# A helical minibinder against MraZ

The starting design is a 63-residue minibinder with two helices joined by a loop. Its target is the transcriptional regulator MraZ from Bacteria candidate phyla. No binding has been measured; all structures and outcomes here are computational predictions.

Target sequence: MLIGQYETSISVKRRVAVPSKFRKILGKKLIIARFYEGCLVMVGASGWDKLVTRLGSKSQTVTASVRDTDRFILGSAFEAEPDNQGRIIIPSVLTDYASIKDKVIFIGLMDRVEIWDRDTWQTREKEIGEYAGYLLERIAKDHRS

Starting binder: SNMTPAEIKQRIKTLKALYGAALEVLMKVNGKDNKSDDDIAIIRALVYGLRMLQIEIDELEAQ

Folding the sequences together gives this model.
Amino acid sequence: MLIGQYETSISVKRRVAVPSKFRKILGKKLIIARFYEGCLVMVGASGWDKLVTRLGSKSQTVTASVRDTDRFILGSAFEAEPDNQGRIIIPSVLTDYASIKDKVIFIGLMDRVEIWDRDTWQTREKEIGEYAGYLLERIAKDHRS
Amino acid sequence: SNMTPAEIKQRIKTLKALYGAALEVLMKVNGKDNKSDDDIAIIRALVYGLRMLQIEIDELEAQ
């Protein structure tokens, strides 16, 4: 199960250490692509098949706009294998898309990993945290005797 | 001080119960075959919330 949040540095040549917990679950063949909201997605080979299927099933009608969105994400896919130190090089087209500067956040989200620029993540984290507080409050009320 | 040892122990117990309940909801939503945009937002928020709960639990246990 992909869970956890890890901050690490990315070099000027776009080399970054992938968290060992995620490498252990995802395997050695990683697939990285552009994702919604200006981040990157990272999955293993089986996770990629599931992601492709989920993207296709979000639309009840295949339109030119849906096909262009699929091409935007799926066509950006990059295969990587971590080196013996657990590092990969992320292509510049992907780091430019995600506005990645010098620090990245790896976030496990059950069935995928998201990779964010640290500063971009800090902006989004406030909104996510507010929603998390709301959900936790509701859960606490529902699970009290 | 702000909290007695007994209050700290009770707070930890409450947070752990909430963690378990939140994890159960997360597993249910994640197990859906066709997730809506709302489901995806719930997953992000609950994963974040579980991390924050764990941080608070760890800080209290370190006291």
């Amino acid at each position: 199960m992909l869970i956890g949040q890890y901050e690490t540095s990315i070099s000027v040549k776009r080399r970054v250490a992938v968290p060992s917990k995620f490498r252990k679950i995802l395997g050695k063949k990683l697939i990285i692509a552009r994702f919604y909201e200006g981040c990157l997605v990272m999955v293993g080979a089986s996770g990629w098949d599931k992601l492709v299927t989920r993207l296709g099933s979000k639309s009840q009608t295949v339109t030119a706009s849906v096909r262009d969105t699929d091409r935007f994400i799926l066509g950006s896919a990059f295969e990587a294998e971590p080196d013996n130190q657990g590092r990969i090089i992320i292509p510049s087209v992907l780091t430019d898309y995600a506005s990645i500067k010098d620090k990245v956040i790896f976030i496990g989200l059950m069935d995928r990993v998201e990779i964010w620029d640290r500063d971009t993540w800090q902006t989004r984290e406030k909104e996510i945290g507010e929603y998390a507080g709301y959900l936790l409050e509701r859960i606490a009320k529902d699970h009290r005797s | 001080s702000n909290m007695t040892p007994a209050e700290i122990k009770q707070r930890i117990k409450t947070l752990k119960a909430l963690y378990g309940a939140a994890l159960e909801v997360l597993m249910k939503v994640n197990g859906k075959d066709n997730k809506s945009d709302d489901d995806i937002a719930i997953i992000r928020a609950l994963v974040y919330g579980l991390r924050m709960l764990q941080i608070e639990i760890d800080e209290l246990e370190a006291q």

The binder's first helix lays Leu18, Ala21 and Val25 along the target's C-terminal helix, and Leu26, Met27 and Asn30 against the target's Met110. In the second helix, Arg44 forms salt bridges with the target's Glu37 and Glu114, while Tyr48 hydrogen-bonds to the target's Glu125. Each round modifies the incumbent, the best design so far.

## The second helix and its surroundings

Round 1 introduces N30M+A41F+R44Y, and the modelled interaction gets weaker. The binder's Met30 reaches the target's Asp111, and Phe41 settles against its Glu127, Ile128 and Tyr131. Tyr44 hydrogen-bonds to the target's Glu114 but cannot preserve arginine's salt bridges, and the binder's Tyr48 loses its hydrogen bond. These polar losses may outweigh the added packing.

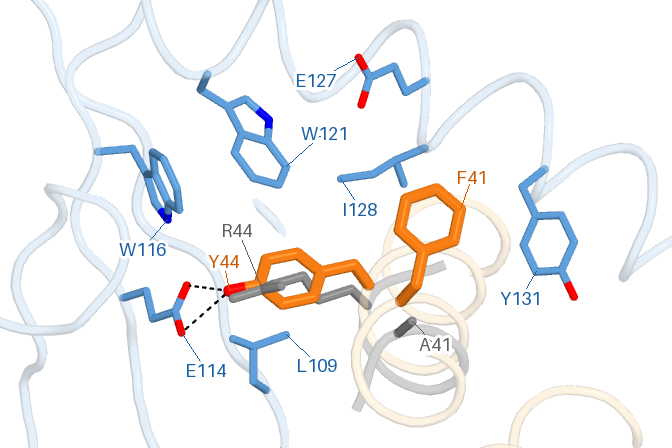
R44Y and A41F near the target's Glu114, Ile128 and Tyr131, with old side chains gray, new ones orange and target residues blue. Throughout, dashed lines are the polar contacts of just the one model drawn; the text goes by what most predictions agree on, which may be fewer bonds.

With V25A+Y48W+R51L in round 2, the modelled interaction is far weaker. No reliable placement emerges, so only the former contacts offer clues. Tryptophan lacks the hydroxyl that Tyr48 could offer the target's Glu125, alanine has less surface for its Ile139, and leucine removes a charge beside its Gln5.

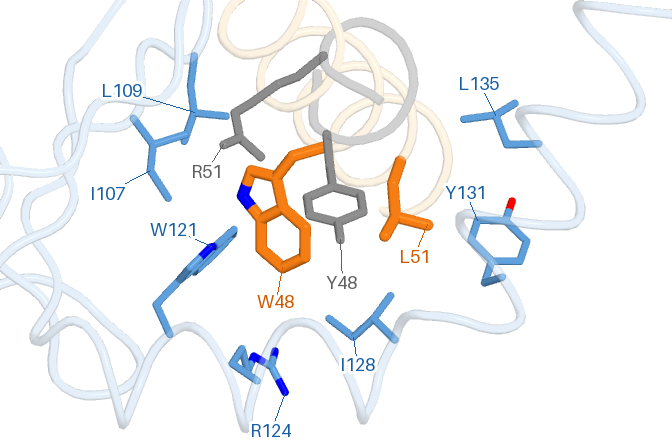
Y48W and R51L with the target's Trp121, Arg124 and Ile128.

R44Q+L46S, in round 3, also greatly weakens the modelled interaction. The binder's position becomes uncertain. Glutamine has no charge to pair with the target's glutamates, and serine is a small, polar stand-in for the leucine against the target's Leu135.

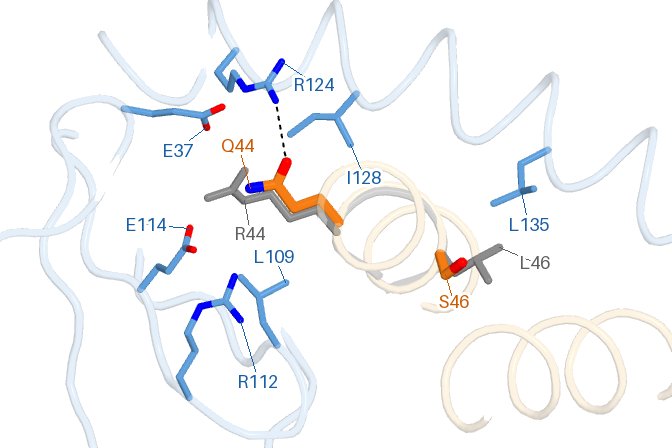
R44Q and L46S with the target's Glu37, Glu114 and Leu135.

Round 4 tries L26A+D33F+I42E, giving a much weaker modelled interaction and no dependable pose. Ala26 offers less surface to the target's Met110, while Phe33 replaces a loop residue with no lasting partner. Glu42 may be costly because it puts a charge where isoleucine meets the target's Tyr131 and Leu135.

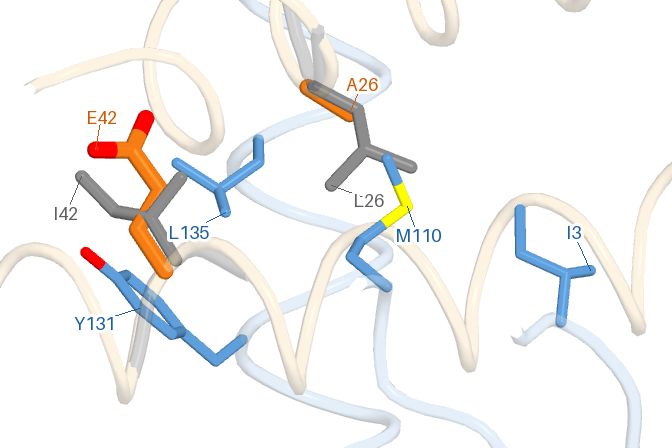
I42E and L26A overlaid on the incumbent's pose, with the target's Met110, Tyr131 and Leu135.

The replacements in round 5 are K35Y+Y48K+G49L, and the modelled interaction weakens sharply. The model cannot settle on an arrangement. Tyr35 removes a charge near the target's Arg54, but Lys48 gives up the ring lying against the target's Ile128 and Gly129, and Leu49 may crowd its Ala132 and Leu136.

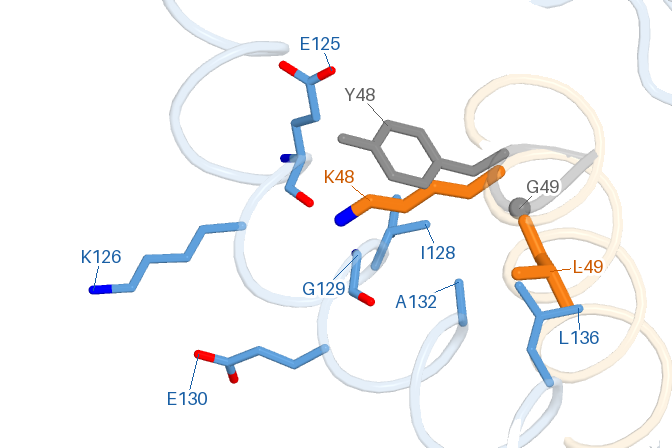
Y48K and G49L overlaid on the incumbent's pose, with the target's Glu125, Ile128, Ala132 and Leu136.

Y48M+L53R leaves the modelled interaction far weaker in round 6. Again the docking is unresolved. Methionine supplies neither tyrosine's ring nor its hydroxyl, and arginine brings a charge to a hydrophobic contact with the target's Leu136. Either could be responsible.

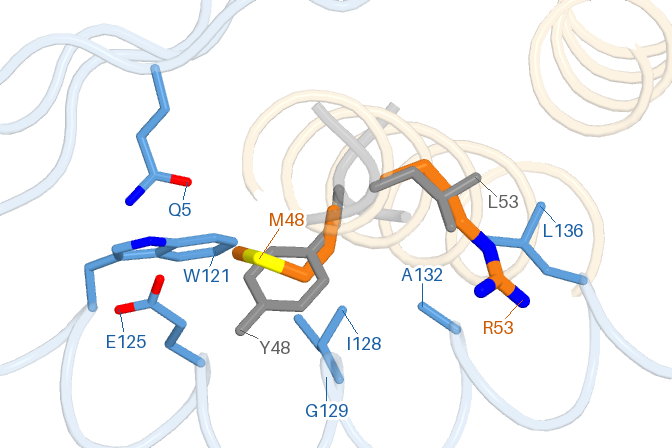
Y48M and L53R with the target's Glu125, Ile128 and Leu136.

In round 7, N30L+R44H makes the modelled interaction weaker. Leu30 stays against the target's Met110. His44 hydrogen-bonds to the target's Glu114, but the original salt bridges disappear. The target's Glu125 gains a salt bridge with the binder's Arg51 and loses its bond to Tyr48. As in round 1, a hydrogen bond seems an incomplete substitute for arginine's charge pairing.

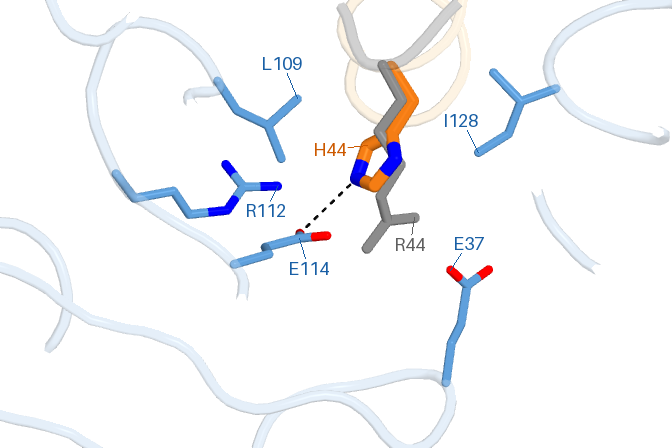
R44H with the target's Glu37, Leu109 and Glu114.

Round 8 combines L26M+R44S+A45K, and the modelled interaction becomes much weaker. No trustworthy pose remains. Met26 keeps a hydrophobic side chain for the target's Met110, but Ser44 is short and uncharged, and Lys45 may not fit where alanine nestles against the target's Tyr131 and Ala132.

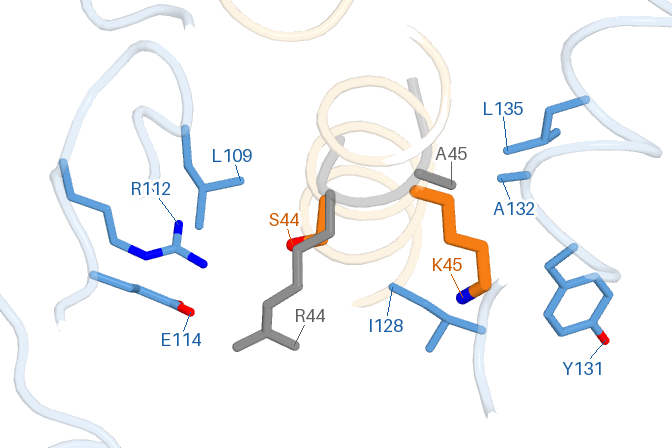
R44S and A45K with the target's Glu114, Tyr131 and Ala132.

## The first helix and the adjoining contacts

Round 9 brings L26A+M27Q+N34G, and the modelled interaction gets stronger. Ala26 and Gln27 both still touch the target's Met110, while Gly34 shifts from grazing its Ser57 to grazing its Arg54 and Lys58. The binder's Leu23 takes over from residue 27 at the target's Met1, and Ile40 meets the target's Tyr36, though Ile42 leaves its Leu135. Less bulk and a more flexible loop may let the helices reseat, but no single replacement can be credited. L26A alone is now an unlikely explanation for round 4. This variant becomes the incumbent.

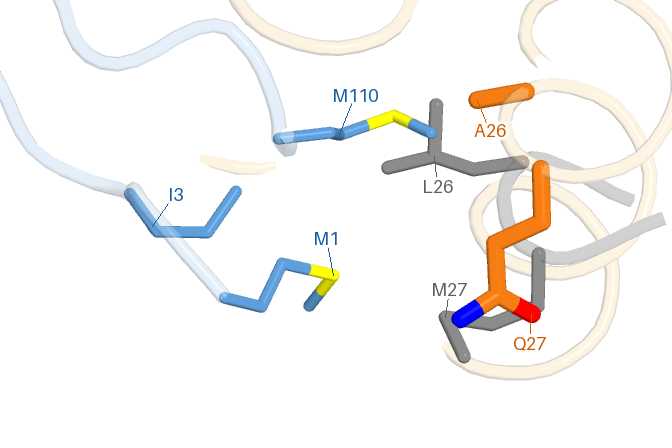
M27Q and L26A with the target's Met1, Ile3 and Met110.

After L23E+E24K+V25R in round 10, the modelled interaction is essentially unchanged, and the incumbent stays. Glu23 only brushes the target's Met1, and Lys24 has no persistent partner. Arg25 maintains contact with the target's Ile139, perhaps through the hydrocarbon portion of its side chain.

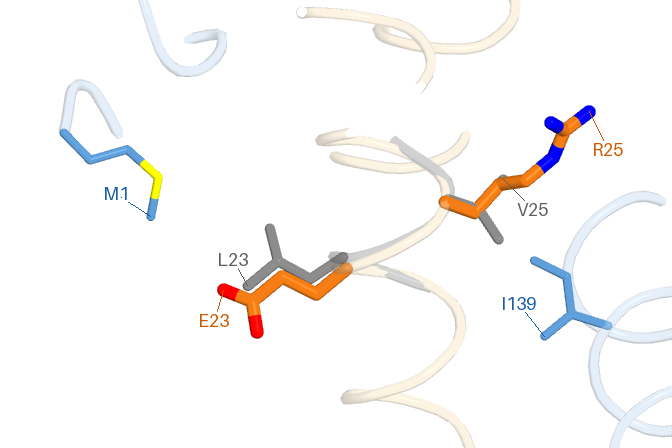
V25R and L23E with the target's Met1 and Ile139.

A26I+R44N+A45E, in round 11, yields a far weaker modelled interaction. The binder has no convincing placement. Ile26 restores bulk beside the target's Met110, Asn44 removes the positive charge, and Glu45 adds a negative one beside the target's Tyr131 and Ala132. The last two changes plausibly suit this glutamate-flanked surface poorly.

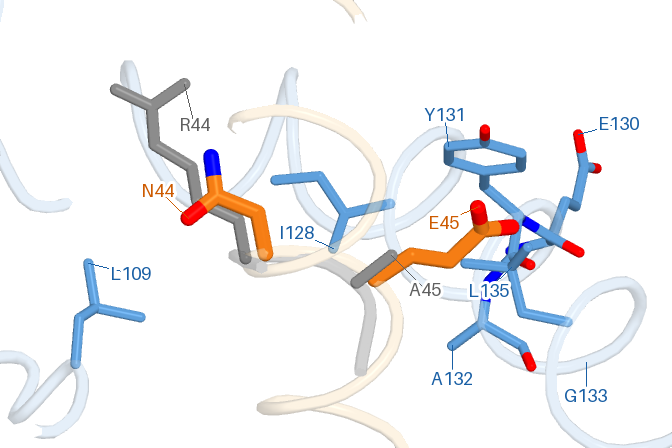
R44N and A45E overlaid on the incumbent's pose, with the target's Leu109, Tyr131 and Ala132.

Round 12 tests V25I+R51M, and the modelled interaction holds about level. Ile25 meets the target's Ile139 as valine does, and Met51 trades the target's Gln5 for its Ile3 and Gly4. The charge at binder position 51 appears dispensable, but neither replacement is carried forward.

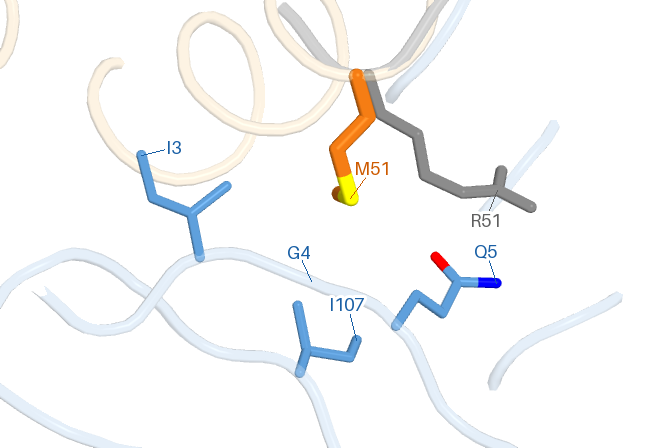
R51M with the target's Ile3, Gly4 and Gln5.

## The loop and the flanking helices

With G34V+V47A in round 13, the modelled interaction weakens. Val34 loses glycine's faint contacts with the target. Where Val47 rests against the target's Ile3, Leu109 and Met110, alanine only skims Gly108 and Leu109. An underfilled hydrophobic patch is a likely cause, although valine may also constrain the binder's loop.

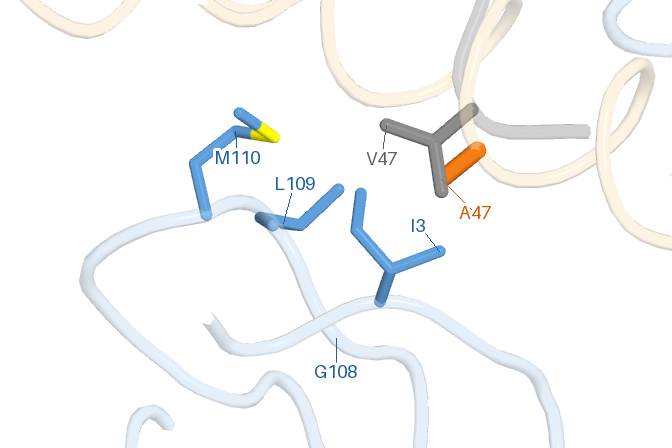
V47A with the target's Ile3, Leu109 and Met110.

K35P+L46A makes little difference to the modelled interaction in round 14. Pro35 removes a like charge near the target's Arg54, rests against that residue, and forms a backbone hydrogen bond with the target's Lys58. Ala46 relinquishes most of the contact with the target's Leu135. Gain and loss may cancel, and the incumbent stands.

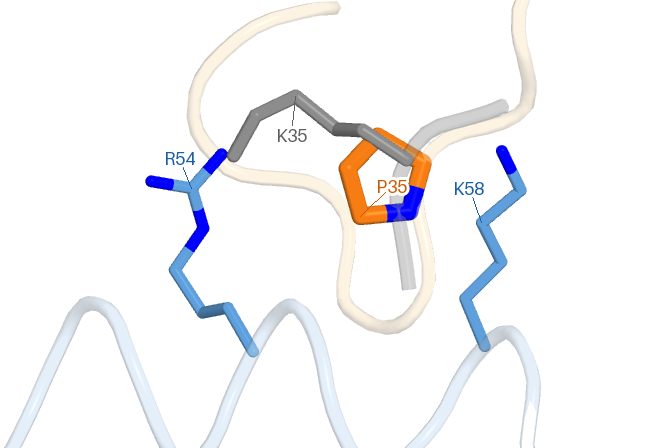
K35P with the target's Arg54 and Lys58.

Round 15 makes A21M+I43L+R44N, and the modelled interaction gets far weaker. Met21 still touches the target's His143, but Leu43 sits only loosely against its Leu109. Asn44 hydrogen-bonds to the target's Arg112 while losing the salt bridges and the contact with its Trp116. Losing arginine's charge and reach is a plausible cause, consistent with the other variants at this position.

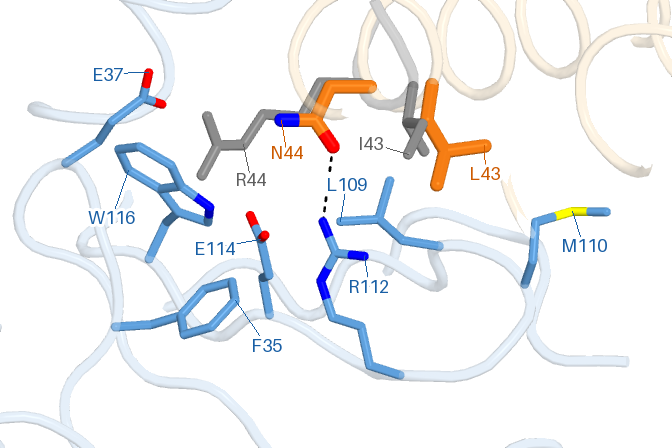
R44N and I43L with the target's Glu37, Leu109, Arg112 and Glu114.

In round 16, G34N+D37F strengthens the modelled interaction. The restored Asn34 hydrogen-bonds to the target's Ser57. The binder's Phe37 lies against the target's Tyr36 and Glu37, whereas aspartate merely grazes Tyr36. Adding an aromatic surface and removing a negative charge near a glutamate could both help, as could the loop's hydrogen bond. This variant is the new incumbent.

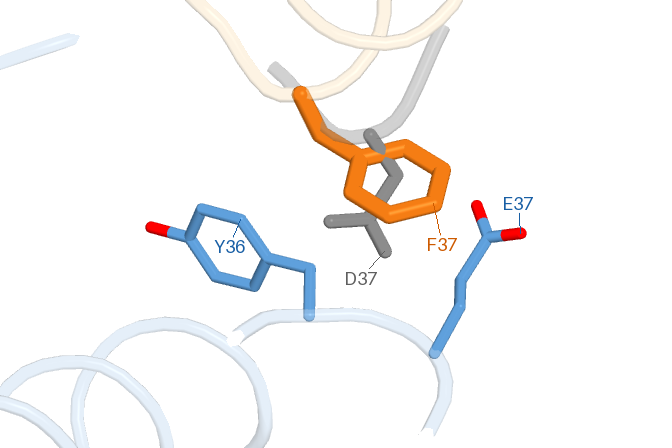
D37F with the target's Tyr36 and Glu37.

A21Y+A45T+R51T, in round 17, gives a weaker modelled interaction. Tyr21 stays against the target's His143, and Thr45 adds its Leu135 to alanine's contacts, but Thr51 no longer reaches its Gln5. The binder's Asn30 and Ile42 also lose the target's Asp111 and Tyr131, respectively. The branched threonine at 45 may nudge the helix out of place, though the contacts do not isolate a cause.

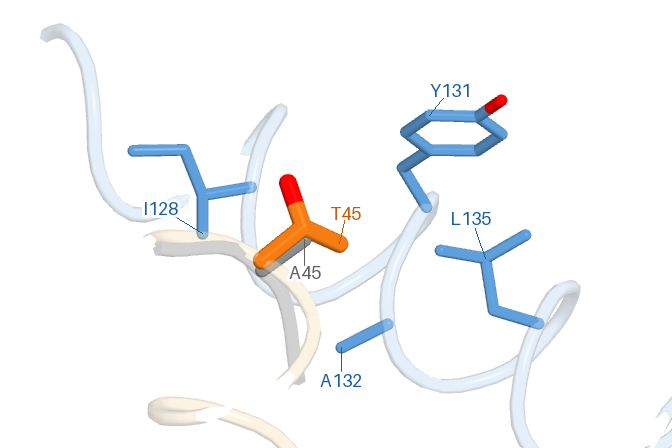
A45T with the target's Ile128, Tyr131, Ala132 and Leu135.

## The interface as a whole

The best design comes from round 16 and carries L26A+M27Q+D37F, with position 34 back to asparagine. Its modelled interaction is far stronger than the starting design's, and its interface is confidently predicted.

Final binder: SNMTPAEIKQRIKTLKALYGAALEVAQKVNGKDNKSFDDIAIIRALVYGLRMLQIEIDELEAQ

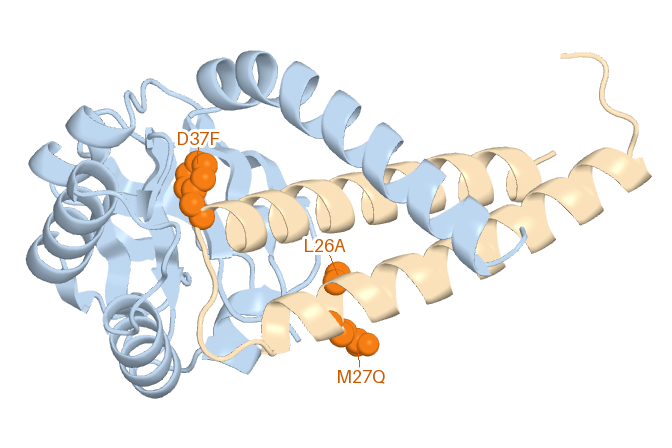
The final complex, with the target pale blue, the binder pale orange, and side chains that differ from the start as orange spheres.

The predictions favor a second helix that presents Arg44 to the target's Glu37 and Glu114, and Tyr48 to its Glu125 and Ile128. Every variant replacing either has a weaker modelled interaction, although each includes other changes. Around them, the preferred pattern is a small Ala45 against the target's Tyr131 and Ala132, with hydrophobic Ile42, Ile43 and Val47 covering its Tyr131, Leu109 and Met110. The binder's Leu18 and Leu53 add nonpolar contact with the target's Leu136.

Toward the loop, the predictions favor the combination of a compact Ala26 and polar Gln27 beside the target's Met110, a hydrogen-bonding Asn34 at its Ser57, and an aromatic Phe37 against its Tyr36. Binder positions 25 and 51 accept some variation, such as isoleucine and methionine, respectively. The changes to avoid, on these predictions, are replacing Arg44 or Tyr48, enlarging Ala45, shrinking Val47, and placing charges at binder positions 42, 45 or 53.